# Side-chain changes in an antibody against a DUF721 protein

A tyrosine sits on a helix of the target, a DUF721 domain-containing protein from Candidatus Doudnabacteria, with leucine, isoleucine and phenylalanine nearby. The binder is an antibody Fv. Every structure and outcome here is computed, and none has been tested experimentally.

Target sequence: MESLKNLLKQKKKGRGLNRPLQIYELFGVWNDRAKSYFGGKNIRCHPKFLRGKTLYVQVQGAALASELQLRHADLVKKINDHFGKKMVERIVFKL

Starting design: VH: QVQLVQSGAEVKKPGASVKVSCKVSGYSFDDYIIHWVRQAPGKGLEWMGGFIVGYDKAIYAQKFQGRVTMTEDTSTDTAYMELSSLRSEDTAVYYCATINFTEESIFGFGPWGQGTLVTVSS VL: QSVVTQPPSVSAAPGQKVTISCSGSSSNIGGYSVSWYQQLPGTAPKLLIYDDDERPSGIPDRFSGSKSGTSATLGITGLQTGDEADYYCGTGPFGRIPNVFGGGTKLTVL

Computed backbone of the complex, before any changes:
Amino acid sequence: MESLKNLLKQKKKGRGLNRPLQIYELFGVWNDRAKSYFGGKNIRCHPKFLRGKTLYVQVQGAALASELQLRHADLVKKINDHFGKKMVERIVFKL
Amino acid sequence: QVQLVQSGAEVKKPGASVKVSCKVSGYSFDDYIIHWVRQAPGKGLEWMGGFIVGYDKAIYAQKFQGRVTMTEDTSTDTAYMELSSLRSEDTAVYYCATINFTEESIFGFGPWGQGTLVTVSS
Amino acid sequence: QSVVTQPPSVSAAPGQKVTISCSGSSSNIGGYSVSWYQQLPGTAPKLLIYDDDERPSGIPDRFSGSKSGTSATLGITGLQTGDEADYYCGTGPFGRIPNVFGGGTKLTVL
Repeated sequence: MESLKNLLKQKKKGRGLNRPLQIYELFGVWNDRAKSYFGGKNIRCHPKFLRGKTLYVQVQGAALASELQLRHADLVKKINDHFGKKMVERIVFKL
Repeated sequence: QVQLVQSGAEVKKPGASVKVSCKVSGYSFDDYIIHWVRQAPGKGLEWMGGFIVGYDKAIYAQKFQGRVTMTEDTSTDTAYMELSSLRSEDTAVYYCATINFTEESIFGFGPWGQGTLVTVSS
Repeated sequence: QSVVTQPPSVSAAPGQKVTISCSGSSSNIGGYSVSWYQQLPGTAPKLLIYDDDERPSGIPDRFSGSKSGTSATLGITGLQTGDEADYYCGTGPFGRIPNVFGGGTKLTVL
């Protein structure tokens, strides 16, 4: 169990993550970071796609979109801190 | 073409364990993430768990927490699902499936393995 | 515990249209994208629709998806006998990776 987890970490480090695996990771990180502002409960938004360094996020409801927009800079920072690089420069919230 | 080939059917007694294999071929194993879904006879699909890259570990459905272990062997491009303390309710077809994605987005599960029937009977 | 509900069966004649519903809550369908899977008899599931309404390459446009609020719908037009299958919706928080499926809907083409 523990040795297999270490093997997976070594595999990622030795080869690095390819672009499709990075997008998979980004969508998971988005969900974790966005809901942290709302007590960890699910919120009515989900990532759609990353185009260049712009992450497009579908949001249900103008009130939620406004709250997320107020946190835009912090969200970008939290995502990029996870990746250790500028993965995302901008988030676009679509209704 | 990416193919997922699973191990053959198994018959087990209650209380035993089963380990199902899923070999990935066609492309590099590093490009794929494996999840496991089961289907009891005449019933629907039930997600069991899989690796979530952002967590660097397998995440299991709460129902199976403590009884399931999902592992991978990169030297053979093979994923494994082991389910312990088997009960008759665990009789099902067990599927492995990859995550279908591109450099911009994720699509869902696909392709899938052919399924492995595990029968638990006394 | 997330619960997603589908009708157990639907039926229609060849050439007709059918819809299959998938009902949930703000904690699943309302918050995350929906995908649909077709399972032909004796086979593994196949992805039909992702991201609520998008078709993967190779899926004919007579299959369509939509979502409104906490409900999603699969539409099938021009029904063929080969469409007789079980259909599942899926959703969840892991970037379009479903961790919950509806109970499935058996489509019978009469």

Numbering is sequential along each chain. Antibody residues are marked VH or VL, and unmarked ones belong to the target. The starting design, which the prediction cannot place reliably, is the current lead.

## 1. VL position 32

The first variant changes VL tyrosine 32 to arginine in CDR-L1, with no contacts yet established. Predicted binding is about the same, and the change is dropped. The arginine only grazes Asn42 and His46.

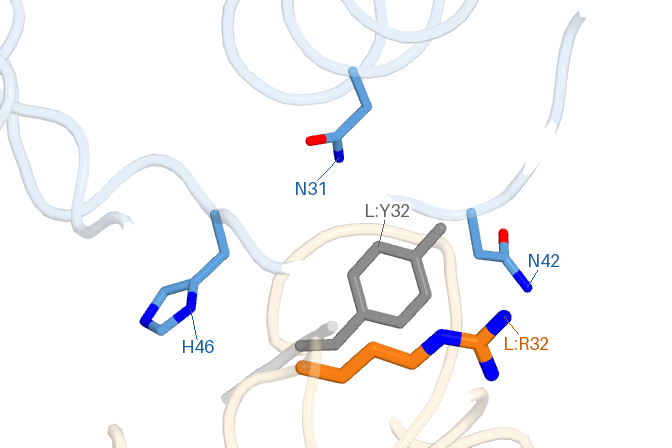
VL tyrosine 32 to arginine near Asn31, Asn42 and His46, with the old side chain gray, the new one orange and target residues blue. Only one of the repeated predictions is pictured each time, with dashes for its possible hydrogen bonds; some don't hold up in repeat predictions, and the text doesn't count them.

## 2. VH position 55

VH tyrosine 55 to arginine alters CDR-H2, where the old residue has no known partner. Binding is predicted to stay level, so the starting design remains. Its placement is still uncertain, leaving no contacts to interpret.

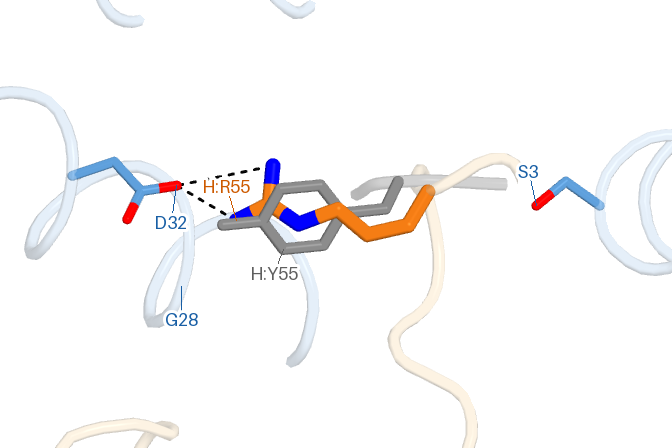
VH tyrosine 55 to arginine, with Ser3, Gly28 and Asp32.

## 3. VL position 97

VL isoleucine 97 to glutamine puts an amide in CDR-L3, again without known contacts. It is predicted to strengthen binding greatly, and this variant becomes the current lead. The antibody now has a defined position, but the glutamine makes no consistent contact, so direct interactions do not explain the gain.

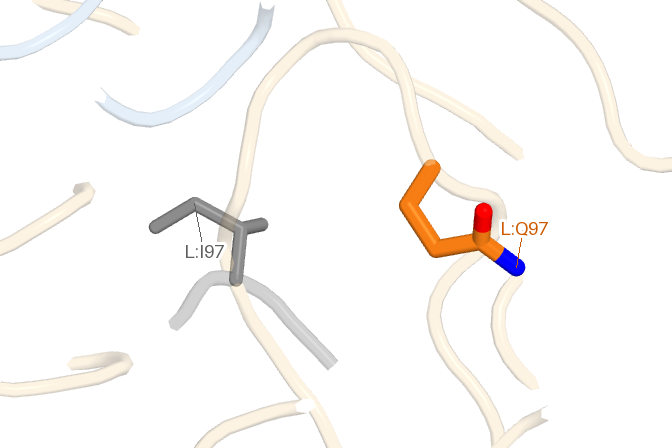
VL isoleucine 97 to glutamine, with the old binder laid onto the new pose and no target residue close enough to draw.

## 4. VH position 51

VH phenylalanine 51 to tyrosine adds a hydroxyl to a CDR-H2 ring that brushes Tyr24. Predicted binding hardly moves, and the current lead stands. The antibody shifts: the tyrosine meets Leu8, while VL Arg96 trades contact with Val29 for a salt bridge to Asp32. These exchanges may cancel out.

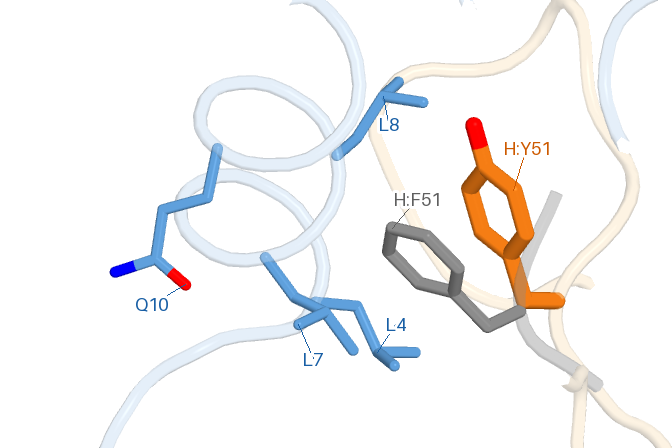
VH phenylalanine 51 to tyrosine, with Leu4, Leu7, Leu8 and Gln10.

## 5. VH position 102

VH threonine 102 to alanine trims a CDR-H3 residue in light contact with Pro20 and Ile23. The change is predicted to weaken binding and is discarded. Alanine has no lasting partner, and VH Val53, VH Glu103 and VL Arg96 lose Leu21, Pro20 and Val29, respectively. The threonine may support the loop's shape.

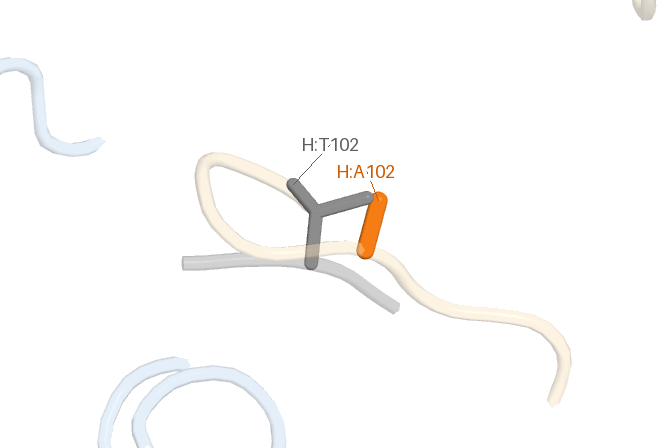
VH threonine 102 to alanine, with no target residue close enough to draw.

## 6. VH positions 54 and 55

This variant combines VH glycine 54 to arginine with VH tyrosine 55 to glycine, at CDR-H2 positions lacking stable contacts. Predicted binding is similar, and neither change is kept. The new residues also stay clear, which may explain the tolerance. VH Ile52 gains Tyr24 as VH Val53 loses Leu21.

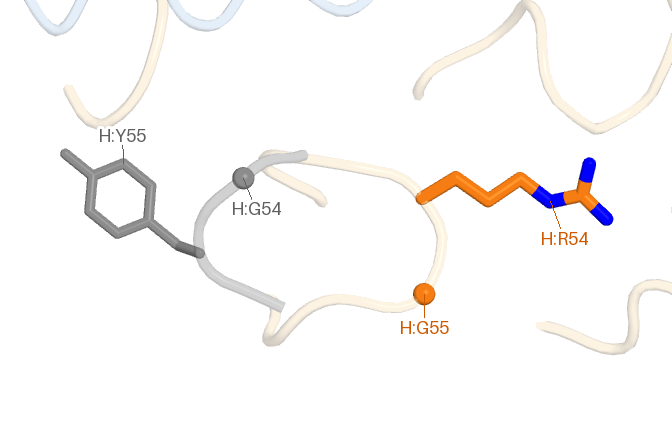
VH glycine 54 to arginine and VH tyrosine 55 to glycine, with the old binder laid onto the new pose and no target residue close enough to draw.

## 7. VH position 106 and VL position 33

VH isoleucine 106 to valine accompanies VL serine 33 to lysine. The isoleucine, in CDR-H3, rests against Tyr24 and Phe27, and the serine, in CDR-L1, against His46. The pair is predicted to weaken binding sharply and is dropped. The complex loses its defined arrangement. Valine may underfill the aromatic patch, or lysine may crowd His46, but their effects cannot be separated.

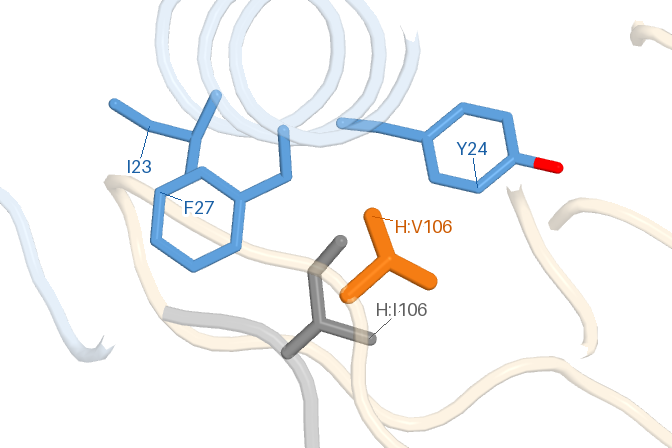
VH isoleucine 106 to valine near Ile23, Tyr24 and Phe27, with the variant laid onto the earlier design's pose.

## 8. VH position 33 and VL position 32

VH isoleucine 33 to valine joins VL tyrosine 32 to arginine. The CDR-H1 isoleucine contacts Leu21 and Tyr24, while the tyrosine lies against Asn31 and hydrogen-bonds to it. Together they are predicted to strengthen binding, giving a new current lead.

Valine retains Tyr24, arginine skims Asn31 and His46, and VL Ser27 gains Asn42. The antibody may seat more comfortably, but neither change earns individual credit, since the arginine was tried alone only in the unplaced starting design.

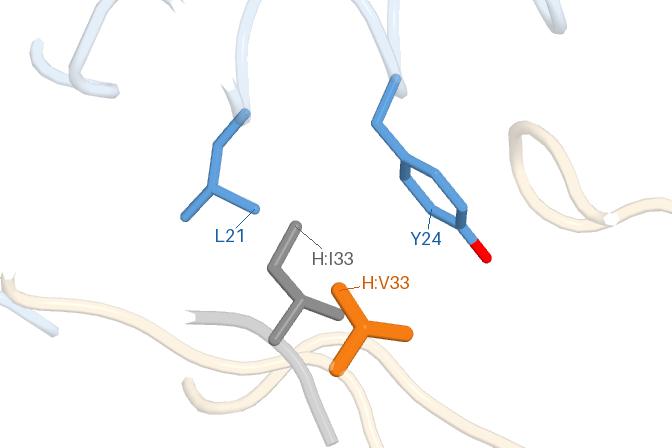
VH isoleucine 33 to valine, with Leu21 and Tyr24.

## 9. VH position 33

VH valine 33 to leucine enlarges a side chain touching Tyr24. The change is predicted to weaken binding considerably, so valine stays. Leucine reaches Leu21 as well as Tyr24, but the hydrogen bond from VH His35 to Tyr24 disappears. Isoleucine also reached Leu21, so the likelier problem is shape: leucine branches farther from the backbone than isoleucine or valine and may displace the ring.

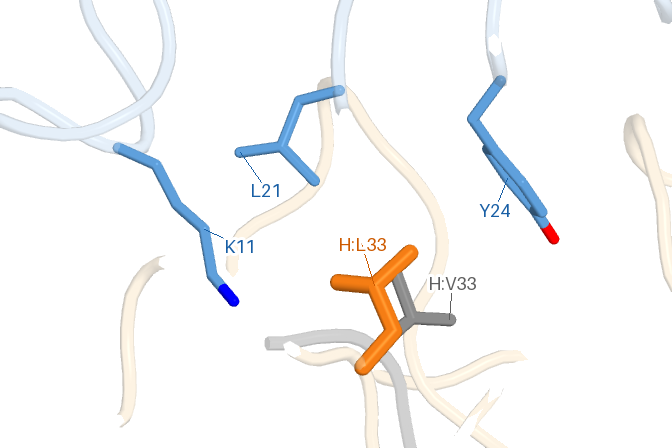
VH valine 33 to leucine, with Lys11, Leu21 and Tyr24.

## 10. VH positions 56 and 101

VH aspartate 56 to glutamine comes with VH phenylalanine 101 to valine. The CDR-H2 aspartate has no regular partner, whereas the CDR-H3 ring covers Pro20 and Leu21. Predicted binding is essentially unchanged, and the current lead holds. Glutamine stays clear, valine keeps Pro20, and VL Phe94 gains His46. A smaller hydrophobic group may suffice here.

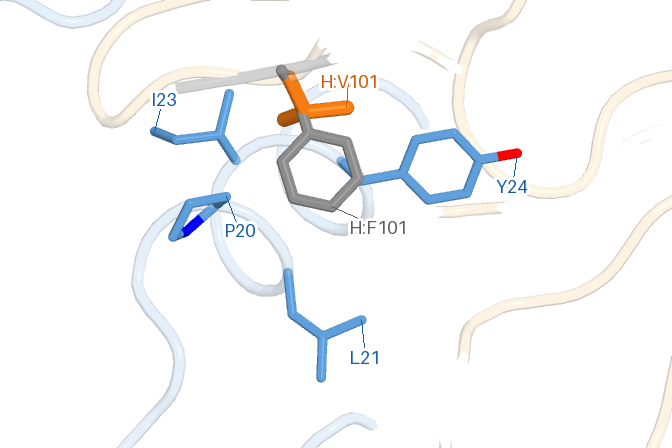
VH phenylalanine 101 to valine, with Pro20, Leu21, Ile23 and Tyr24.

## 11. VH position 99

VH isoleucine 99 to arginine replaces a CDR-H3 side chain nestled against Tyr24. It is predicted to weaken binding severely and is not kept. No dependable placement survives, probably because a long, charged group fits poorly in this hydrophobic space.

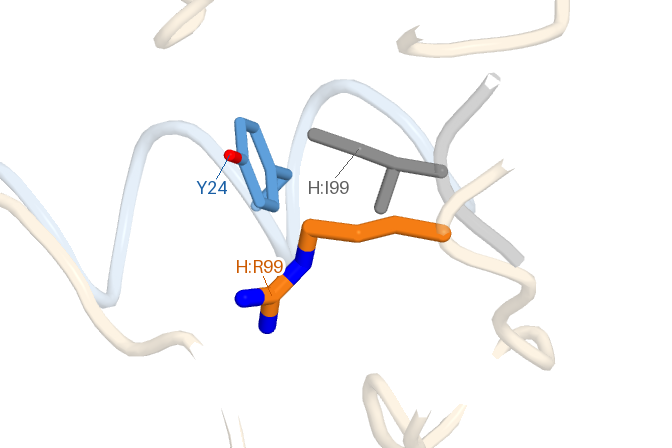
VH isoleucine 99 to arginine beside Tyr24.

## 12. VH positions 104 and 105

VH glutamate 104 to arginine and VH serine 105 to alanine alter CDR-H3 beside a target strand. The glutamate contacts Leu50 and Arg51 and forms a backbone-to-backbone hydrogen bond with Leu50. The serine touches Phe49 and hydrogen-bonds to the Lys48 backbone.

The variant is predicted to weaken binding and is set aside. Arginine preserves the backbone bond but loses the packing, while alanine only brushes Ile23, Lys48 and Phe49. Repulsion from Arg51 and the missing hydroxyl could each contribute.

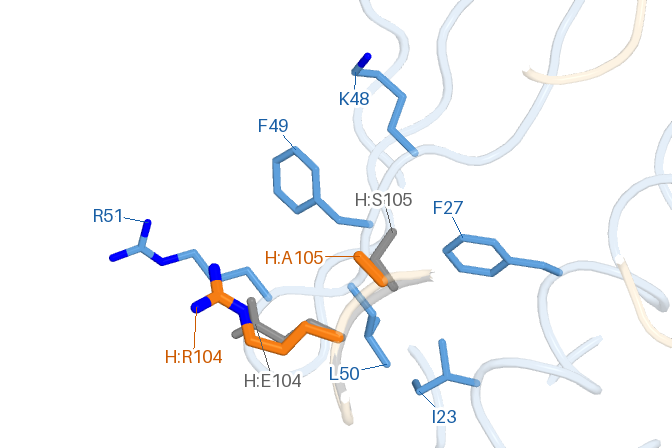
VH glutamate 104 to arginine and VH serine 105 to alanine, with Lys48, Phe49, Leu50 and Arg51.

## 13. VH position 31 and VL position 31

VH aspartate 31 to proline is paired with VL glycine 31 to leucine. The CDR-H1 aspartate hydrogen-bonds to Asn18, and the CDR-L1 glycine skirts Ile43, Arg44, Cys45 and His46. The combination is predicted to weaken binding greatly, and both are dropped. Placement becomes uncertain. Proline removes a polar group and restricts the backbone, while leucine may lack room, so either could be responsible.

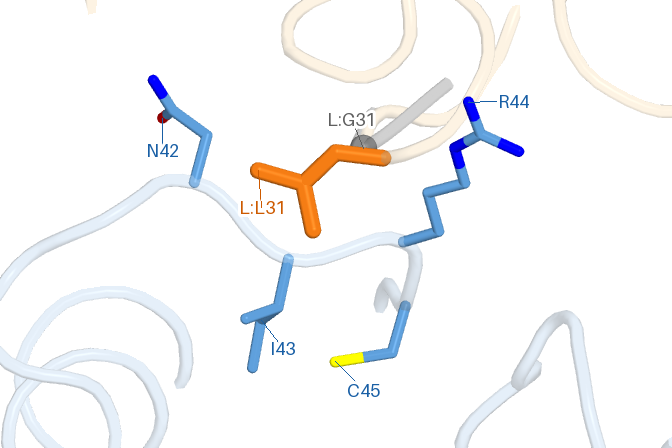
VL glycine 31 to leucine near Asn42, Ile43, Arg44 and Cys45, with the variant laid onto the earlier design's pose.

## 14. VH position 105

VH serine 105 to glycine removes the side chain that meets Phe49 and bonds to the Lys48 backbone. Alone, it is predicted to weaken binding, so serine stays. Glycine makes only glancing contacts, VH Glu104 loses its packing with Leu50, and VH Asp31 loses its bond to Asn18. As with alanine, the Lys48 bond is absent, suggesting that the hydroxyl anchors the loop.

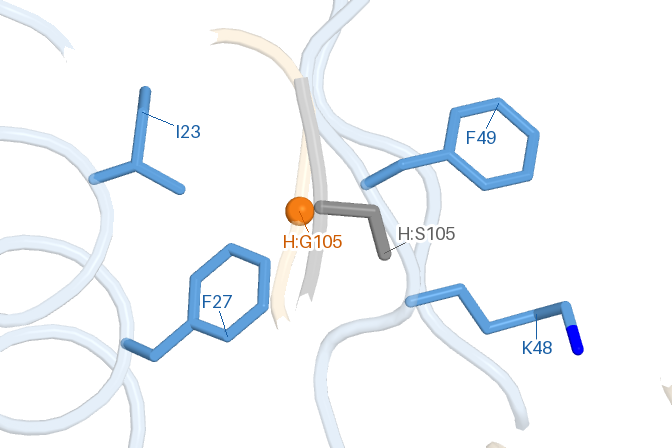
VH serine 105 to glycine, with Ile23, Phe27, Lys48 and Phe49.

## 15. VL position 33

VL serine 33 to leucine adds bulk to a residue touching His46. This is predicted to weaken binding substantially and is discarded. Leucine still meets His46, but VL Asp51 loses its hydrogen bond to His46 and salt bridge to Lys48, and VL Ser26 loses its bond to Arg44. A large side chain probably pushes these partners apart, which would also fit the earlier lysine variant.

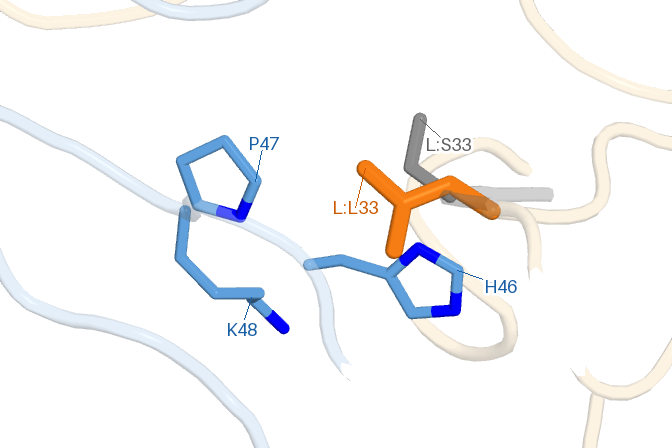
VL serine 33 to leucine, with His46, Pro47 and Lys48.

## 16. VL position 94

VL phenylalanine 94 to tyrosine extends a CDR-L3 ring lying against Phe27 and Pro47. The change is predicted to strengthen binding, and the variant becomes the current lead. Tyrosine keeps Phe27, VH Asp31 gains a salt bridge to Lys12, and VH Ile52 reaches Leu17. The hydroxyl has no evident target partner, so the benefit may come from a small repositioning.

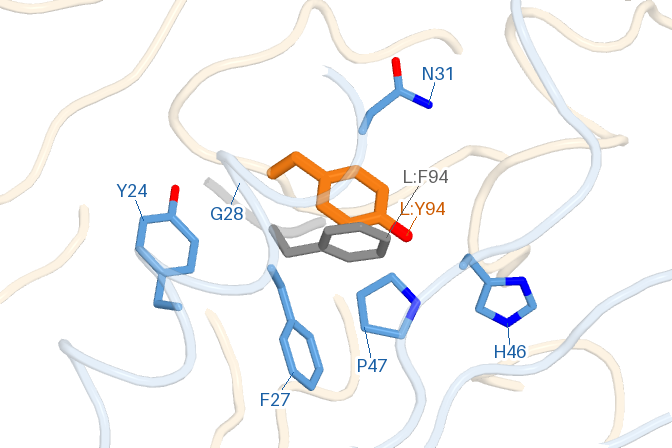
VL phenylalanine 94 to tyrosine, with Tyr24, Phe27, His46 and Pro47.

## 17. VL position 30

VL glycine 30 to glutamate adds charge where the CDR-L1 backbone hydrogen-bonds to Gln60. It is predicted to weaken binding sharply, so glycine stays. Glutamate forms a salt bridge with Arg44, but the Gln60 bond disappears, VL Ser26 loses Asn42 and Arg44, and VH Asp31 loses Lys12. The new charge pair apparently costs the loop its close fit.

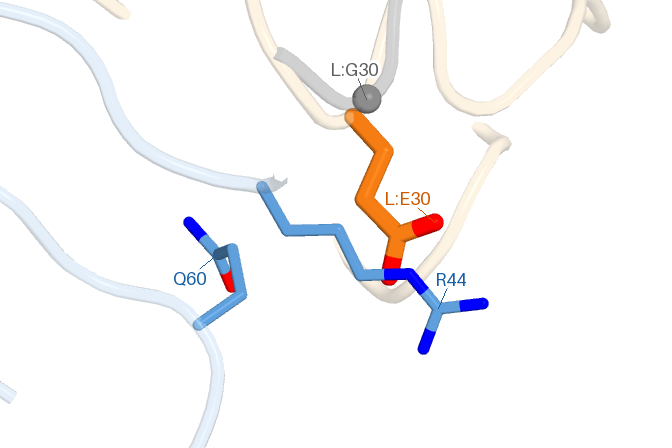
VL glycine 30 to glutamate, with Arg44 and Gln60.

## The final design

Variant 16 is the best overall, with a confidently modelled interface and far stronger predicted binding than the start. It carries VH isoleucine 33 to valine, VL tyrosine 32 to arginine, VL phenylalanine 94 to tyrosine and VL isoleucine 97 to glutamine. In this complex, the glutamine hydrogen-bonds to the Gly28 backbone.

Final sequence: VH: QVQLVQSGAEVKKPGASVKVSCKVSGYSFDDYVIHWVRQAPGKGLEWMGGFIVGYDKAIYAQKFQGRVTMTEDTSTDTAYMELSSLRSEDTAVYYCATINFTEESIFGFGPWGQGTLVTVSS VL: QSVVTQPPSVSAAPGQKVTISCSGSSSNIGGRSVSWYQQLPGTAPKLLIYDDDERPSGIPDRFSGSKSGTSATLGITGLQTGDEADYYCGTGPYGRQPNVFGGGTKLTVL

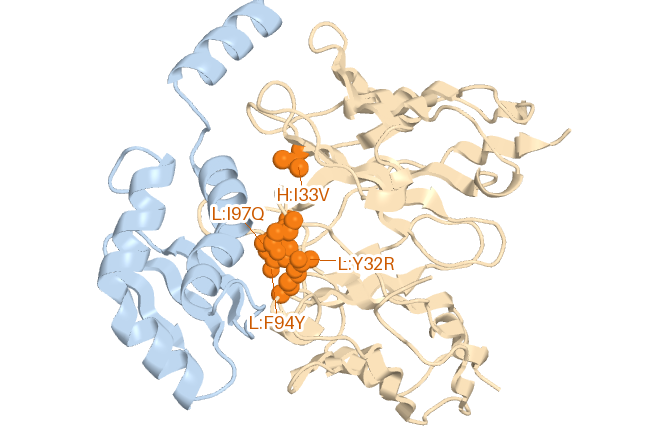
The whole final complex, with the target pale blue, the binder pale orange and side chains that differ from the start as orange spheres.

## What this target wants

The predictions favor a close-fitting hydrophobic pocket around Tyr24, formed by VH Val33, VH Ile52, VH Ile99 and VH Ile106, with hydrogen bonds from VH His35 and the VL Gly95 backbone. Nearby, they favor tyrosine at VL 94 against Phe27, polar glutamine at VL 97, threonine at VH 102 and a hydrophobic group at VH 101 over Pro20.

Along the strand, the favored pattern is a hydroxyl at VH 105 for the Lys48 backbone, with VH Glu104 and VL Asp51 facing Arg51 and Lys48. VH Asp31 similarly pairs with Lys12. CDR-L1 fares best with small residues at VL 30, VL 33 and probably VL 31.

The predictions argue against arginine at VH 99, leucine at VH 33, removing the VH 105 hydroxyl and crowding CDR-L1. Even a new salt bridge can be a poor trade when it disturbs existing hydrogen bonds.